Side chain swaps in a nanobody against a yeast ferroxidase

Target, a Saccharomycetaceae ferroxidase or one domain of it: MRAPPELAQLTPQAYHKQADEFLNDLLDRLEALGDERPDIIADSEYSQGVLTLSVPALGTYVINKQPPNKQIWLSSPVSGPNRYDLIDGEWVSLRDGSRLMAVLSRELGRALDNPDYAL

Starting nanobody: QVQLQESGGGLVQAGGSLRLSCAASGTISGFDMVGWYRQAPGKERELVAGIFPGDNLMYADSVKSRFTISRDNAKNTVYLQMNSLKPEDTAVYYCAAFGYRGKLTPYWGQGTQVTVSS

In silico complex, binder last:
Amino acid sequence: MRAPPELAQLTPQAYHKQADEFLNDLLDRLEALGDERPDIIADSEYSQGVLTLSVPALGTYVINKQPPNKQIWLSSPVSGPNRYDLIDGEWVSLRDGSRLMAVLSRELGRALDNPDYAL
Amino acid sequence: QVQLQESGGGLVQAGGSLRLSCAASGTISGFDMVGWYRQAPGKERELVAGIFPGDNLMYADSVKSRFTISRDNAKNTVYLQMNSLKPEDTAVYYCAAFGYRGKLTPYWGQGTQVTVSS
Repeated sequence: MRAPPELAQLTPQAYHKQADEFLNDLLDRLEALGDERPDIIADSEYSQGVLTLSVPALGTYVINKQPPNKQIWLSSPVSGPNRYDLIDGEWVSLRDGSRLMAVLSRELGRALDNPDYAL
Repeated sequence: QVQLQESGGGLVQAGGSLRLSCAASGTISGFDMVGWYRQAPGKERELVAGIFPGDNLMYADSVKSRFTISRDNAKNTVYLQMNSLKPEDTAVYYCAAFGYRGKLTPYWGQGTQVTVSS
């Protein structure tokens, strides 16, 4: 399978910068939610390219950088595994077109009983 | 307090095989997910193989069909069978476990060196 042209031009350095910025920003948002609702977010951490998120009502998420693919990989206890490529500044699944942040927002919204929740 | 200890690393010629083991001091079945990551000099850590929630197996593309992850809950151990090894597989391999009994404390082993000579 051949990557889209945009992904073929992404350097390793740009990939790491963009992925780390996304995951650190995500961690900040998850920590903010956890501060407000510790019953929903039990813990979150980003270390060694791996973000882990414990949501007692749902289970444990693992979201990691996968540098050889220049992707971010998701293991969700709700939607299962998926892979996301950087396309036009967004991390998007080529399998189903979903945006990673939108998937997480929707699934956390389920735990918050708020279908309009957005990280 | 859980500790992870890797074993089975070493020097092997290209085309050879190694089997890595990761023994947990706690109950390995109590983790939502367990896996193997690796880090070569000058590179960032990458997932090699993992057993994720729902028994979803994920493998790095470069090791698919050559490596097999498994776990033996009775022996409290996670294995990585590595076949058809290539020099590019040379790295420190880390056992990792996440989601212990509803608590998110990532546990990493100390790492075991795998060196594949041509």

The site was a face of the target's strands, running from the acidic Asp43 and Glu45 across Val50, Thr52, Thr60 and Val62 to Trp73 and Ser75, with helices and loops around it. The binder's CDR3 covered the acidic end, CDR1 met Thr60, CDR2 lay near Ser75, and the framework also made contact. Numbering is sequential along each chain, not an antibody scheme.

All structures and binding outcomes here were computed, and none was measured. Each mutant was made from the running best and compared with it.

1. The binder was changed by M33V, in CDR1, where methionine had rested against the target's Thr60 and Val62. What followed for predicted binding was no net effect, so Met33 stayed. Valine only grazed Val62, suggesting that methionine's full reach was dispensable.

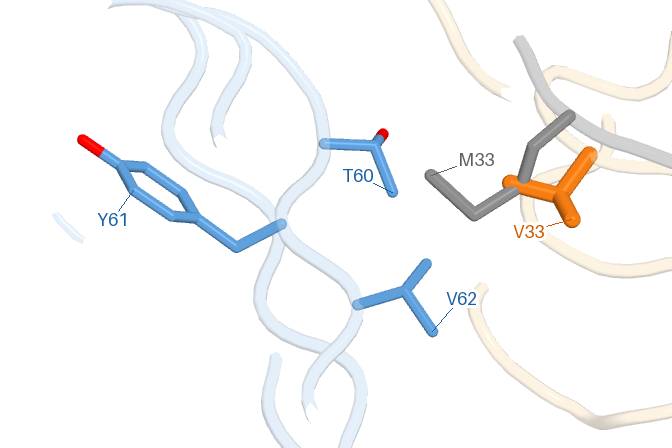
M33V beside the target's Thr60 and Val62, with the old side chain gray, the new one orange and target residues blue. These views use one predicted model apiece and draw its polar contacts as dashes; the text follows the consensus of the predictions, so the two can differ.

2. M33F/L104E paired a swap at Met33 with one at CDR3's Leu104, which had lain across the target's Asp43, Ser44, Thr52, Leu53 and Ser54. Following these swaps, predicted binding was greatly reduced. The complex could not be modelled reliably. A bulky ring at 33 or a negative charge near Asp43 could have been responsible.

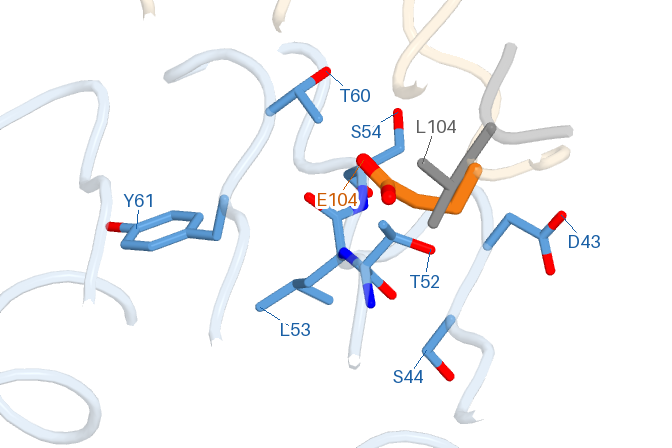
L104E, laid onto the earlier pose, near the target's Asp43, Thr52 and Ser54.

3. M33Y put tyrosine in place of the methionine touching the target's Thr60 and Val62. The change was predicted to hurt binding, and the binder's placement became uncertain. Since valine had been tolerated, a rigid ring was perhaps too large here.

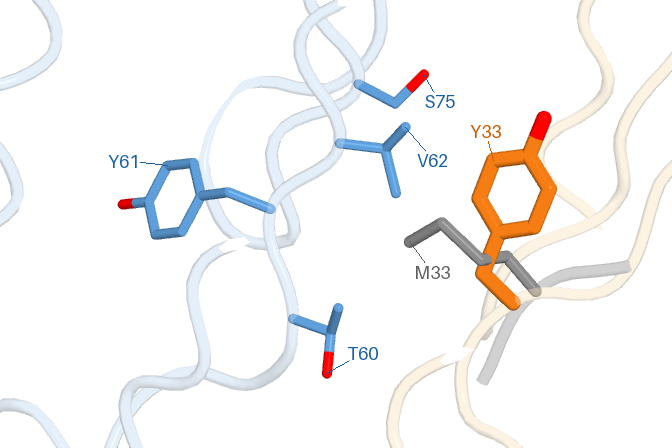
M33Y near the target's Thr60, Val62 and Ser75.

4. P53A/F98H replaced CDR2's Pro53, which had brushed the target's Thr60, Ser75 and Pro77, and CDR3's Phe98, which had covered Val50 and Thr52. With both, the modelled binder gripped far worse and found no dependable pose. Polar histidine may have suited Val50 poorly, but neither swap was tested alone.

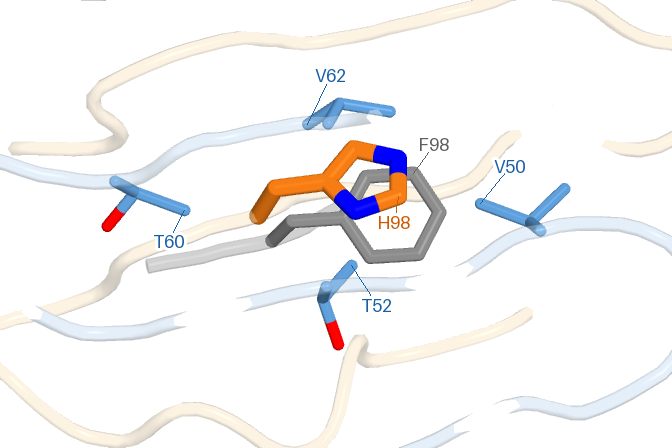
F98H near the target's Val50, Thr52 and Val62.

5. Next came D32N, at a CDR1 aspartate that had touched and hydrogen-bonded to the target's Thr60. The predicted result was severe impairment, with no trustworthy complex. Asparagine is nearly the same size, so the carboxylate itself probably mattered.

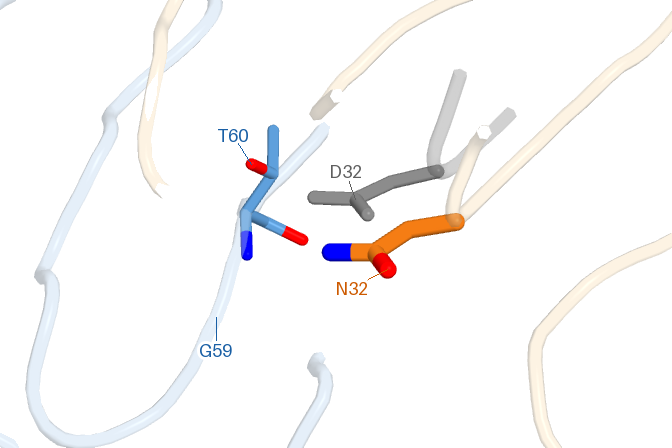
D32N beside the target's Gly59 and Thr60.

6. F52K/G99P changed CDR2's Phe52, seated against the target's Val62 and Ser75, and CDR3's Gly99, which had just reached Thr60. Afterward, predicted binding was sharply reduced, and the pose was unresolved. Lysine might have buried a charge, or proline might have distorted the loop.

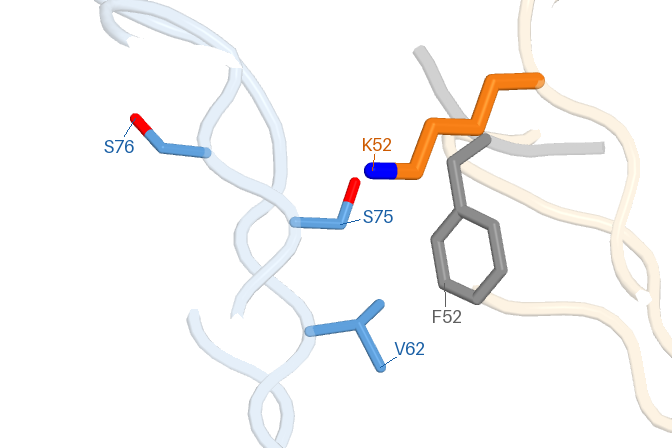
F52K, laid onto the earlier pose, near the target's Val62 and Ser75.

7. D32Y exchanged the aspartate bonded to the target's Thr60 for an aromatic ring. The swap hurt predicted binding badly, leaving no credible arrangement. Tyrosine's hydroxyl was apparently no substitute for a compact acid.

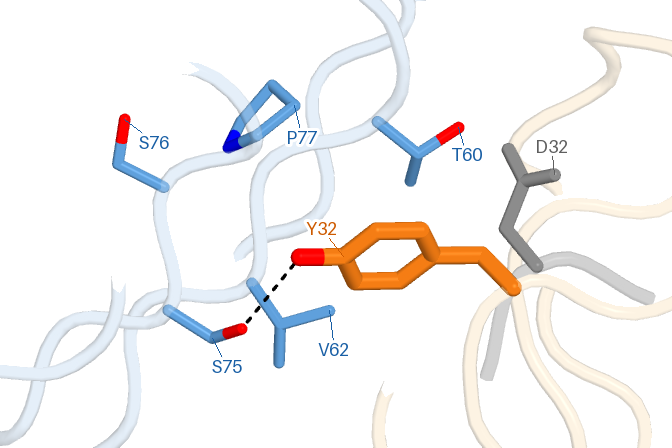
D32Y near the target's Thr60, Ser75 and Pro77.

8. D32H offered the target's Thr60 a histidine instead of the same aspartate. With it, the binder was expected to grip far worse, and could not be placed reliably. Every replacement had removed the negative charge, which may have supported the Thr60 bond or the loop's own shape.

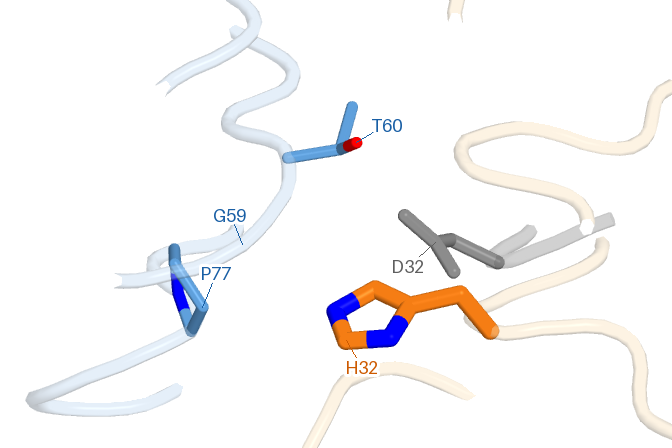
D32H near the target's Gly59, Thr60 and Pro77.

9. The binder was changed by L104T, where leucine had spanned the target's Asp43, Ser44 and Thr52 through Ser54. What followed was a predicted enhancement, and this mutant became the running best. Threonine kept most of the packing and hydrogen-bonded to Asp43, while its backbone bonded to Asp43 and Thr52. A neutral polar group probably suited this polar patch better than leucine.

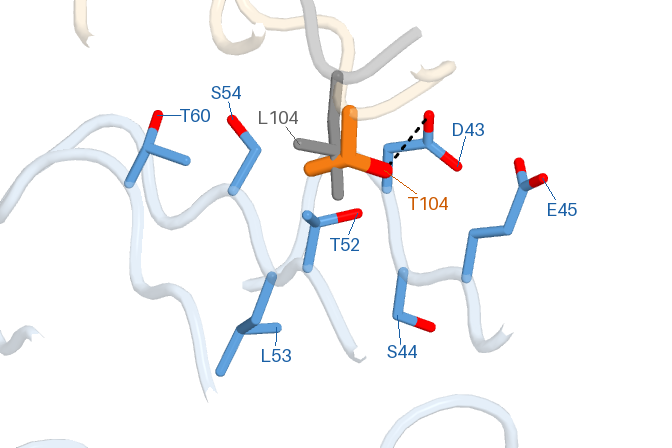
L104T among the target's Asp43, Thr52, Leu53 and Ser54.

10. P106Y replaced a CDR3 proline lying against the target's Glu45. Following the swap, predicted binding was reduced. Tyrosine bonded to Thr52 and to the backbone of Glu45, Val50 and Thr52. However, the binder's Met33 lost Val62, and Thr104 lost its backbone bond to Asp43. Accommodating the ring may have shifted the rest of the interface.

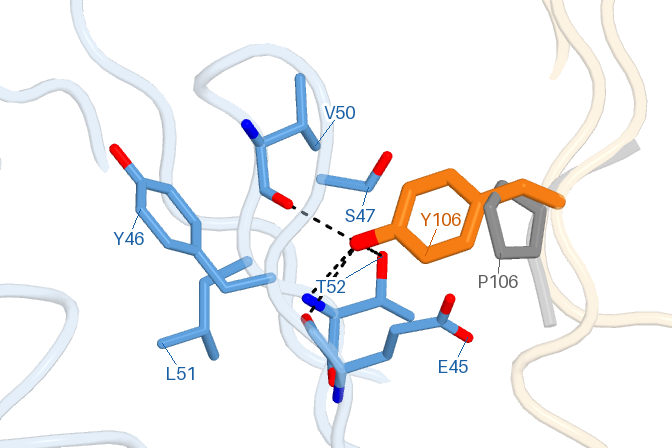
P106Y near the target's Glu45, Val50 and Thr52.

11. T104D substituted aspartate for the threonine bonded to the target's Asp43 and Thr52. The change was predicted to hurt binding severely, and no convincing pose emerged. Repulsion from Asp43 was the likely cause, consistent with the earlier mutant carrying Glu104.

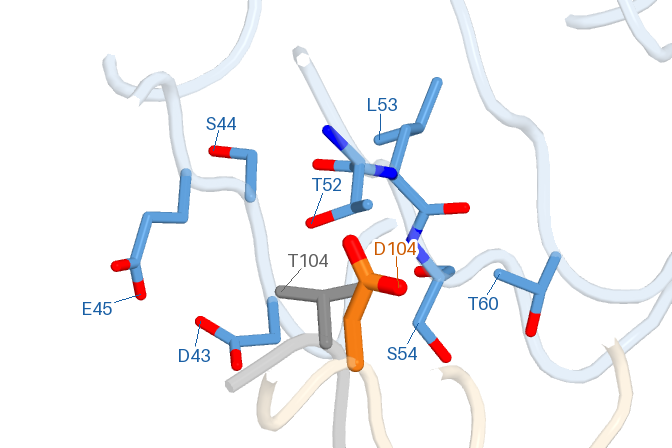
T104D, laid onto the earlier pose, near the target's Asp43, Glu45 and Thr52.

12. P53S/Y100G altered Pro53, lightly touching the target's Thr60 and Ser75, and CDR3's Tyr100, which had no consistent partner. With this pair, the modelled binder gripped better, and both swaps were carried forward. Ser53 made no stable contact, and Gly100 grazed Thr60. The binder's Phe98 gained Val62, while Thr104 lost its backbone bond to Asp43 and its packing against Thr52. More flexible loops may have settled differently, though neither swap could be credited alone.

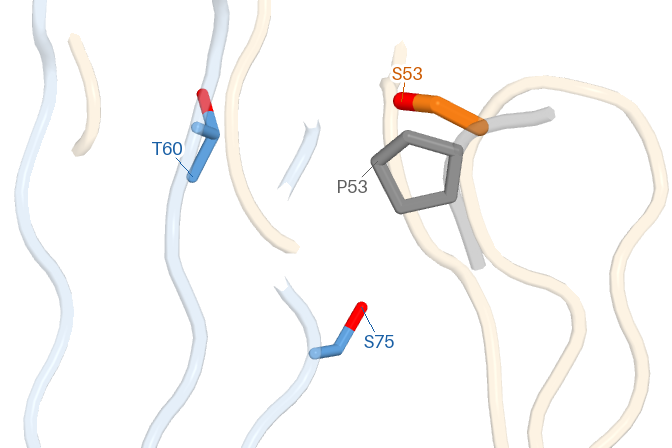
P53S near the target's Thr60 and Ser75.

13. F52L replaced a phenylalanine that by then rested only against the target's Ser75. Predicted binding showed no net change, and Phe52 stayed. Leucine kept Ser75 and reached Pro81, suggesting that a sizeable hydrophobic group served without being aromatic.

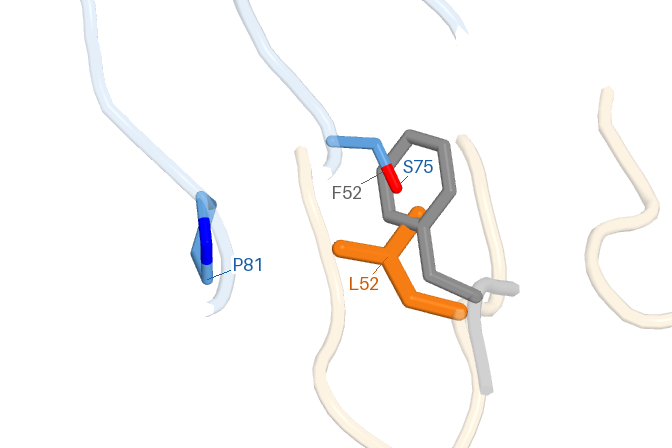
F52L near the target's Ser75 and Pro81.

14. F52N turned that same Ser75 contact over to asparagine. Following the swap, computed binding was reduced. The shorter, polar side chain hardly reached the target's Ser75, supporting a need for nonpolar bulk.

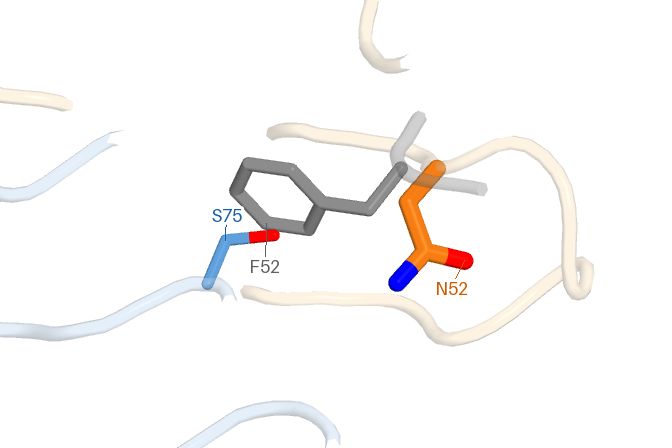
F52N beside the target's Ser75.

15. T104Q lengthened the residue then nestled against the target's Asp43 and Ser54. The change helped predicted binding and joined the running best. Glutamine retained only Ser54, so the contacts did not explain the gain. Like threonine, though, it was polar and uncharged.

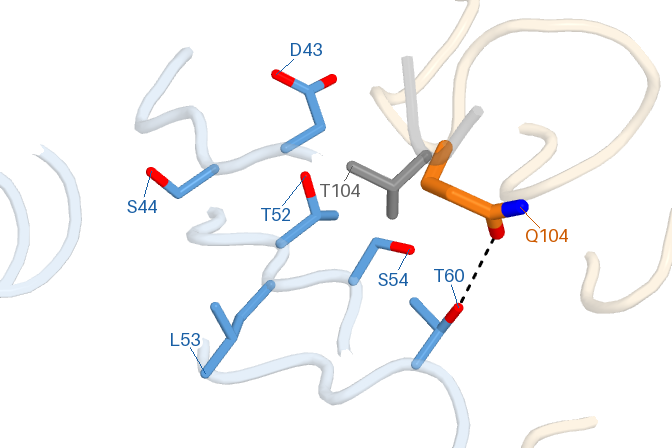
T104Q near the target's Asp43, Thr52 and Ser54.

16. Y59G removed a CDR2 tyrosine that had only skimmed the target's Trp73 and Arg83. With glycine, the binder was predicted to grip far worse. Those faint contacts persisted and offered no explanation. The tyrosine may have braced the nanobody itself, between the interface residues Met58 and Asp61.

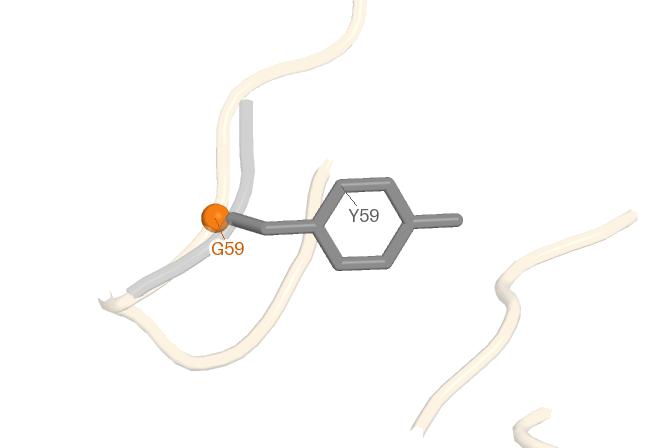
Y59G, with no target residue close enough to draw.

17. The binder was changed by P106S, at a proline then leaning on the target's Thr52. Enhancement followed in the prediction, and the swap was kept. Serine hydrogen-bonded to Glu45, while the binder's neighboring Thr105 settled against Asp43 and bonded to it and Thr52. A small hydroxyl apparently suited the acidic edge without tyrosine's bulk.

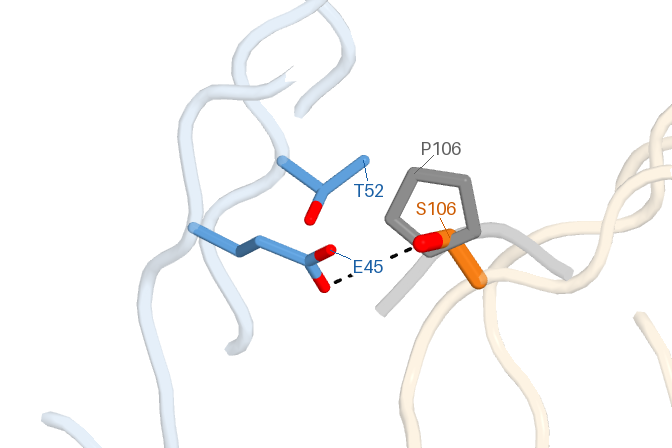
P106S beside the target's Glu45 and Thr52.

18. S53I/S106K replaced Ser53, now touching the target's Pro77, and Ser106, bonded to Glu45. Following both, predicted binding was reduced. Isoleucine kept Pro77, and lysine bonded to Ser47 and Val50 rather than pairing with Glu45. The binder's Asp32 regained Thr60, but Met33 lost it, and Thr105 lost its Asp43 packing and Thr52 bond. Either larger side chain could have displaced the loops.

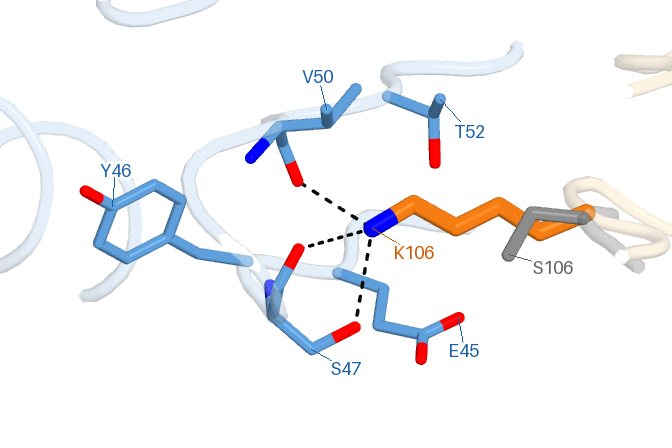
S106K near the target's Glu45, Ser47, Val50 and Thr52.

19. S53F put a ring where serine had met the target's Pro77. The swap hurt predicted binding. Phenylalanine still touched Pro77 and the binder's Asp32 bonded to Thr60, but Asn56 lost Pro81 and Thr105 lost its Thr52 bond. Bulk here seemed to unsettle contacts elsewhere.

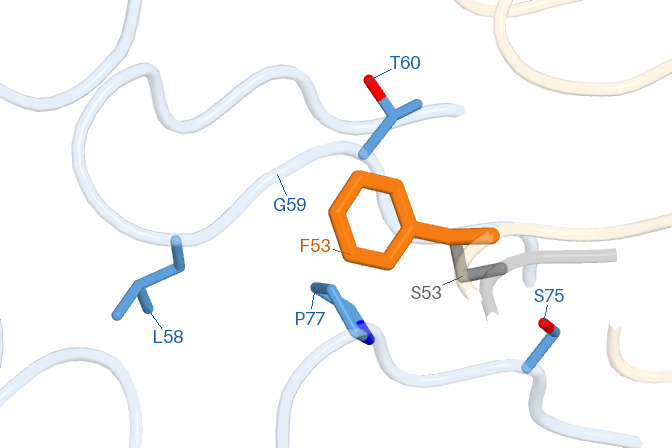
S53F near the target's Thr60, Ser75 and Pro77.

The overall best was mutant 17, carrying P53S/Y100G/L104Q/P106S. It had a confidently modelled interface and was predicted to bind far better than the start.

Final nanobody: QVQLQESGGGLVQAGGSLRLSCAASGTISGFDMVGWYRQAPGKERELVAGIFSGDNLMYADSVKSRFTISRDNAKNTVYLQMNSLKPEDTAVYYCAAFGGRGKQTSYWGQGTQVTVSS

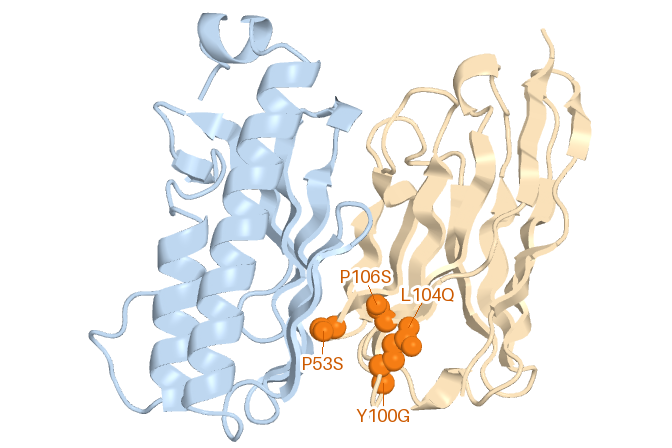
The final complex, with the target pale blue, the binder pale orange and side chains that differ from the start as orange spheres.

For this target, the predictions favored neutral polar residues along the acidic edge: glutamine or threonine at binder position 104, Thr105 bonding to Asp43 and Thr52, and Ser106 bonding to Glu45. They favored hydrophobic cover on the strands, with Phe98 over Val50 and Val62, methionine or valine at 33, and phenylalanine or leucine at 52. Serine at 53 and glycine at 100 were favored as a pair.

Several untested binder residues also carried the modelled interface. Tyr37 and Trp108 met Val50, Leu47 and Met58 met Trp73, and Glu44 and Asp61 formed salt bridges with Lys65 and Arg83.

The predictions argued against an acid at 104, a small polar residue at 52, and bulky rings at 33, 53 or 106. They also favored keeping Asp32 and Tyr59, although neither was a firm contact in the final model. Extra hydrogen bonds at one position did not guarantee better predicted binding when contacts elsewhere were lost.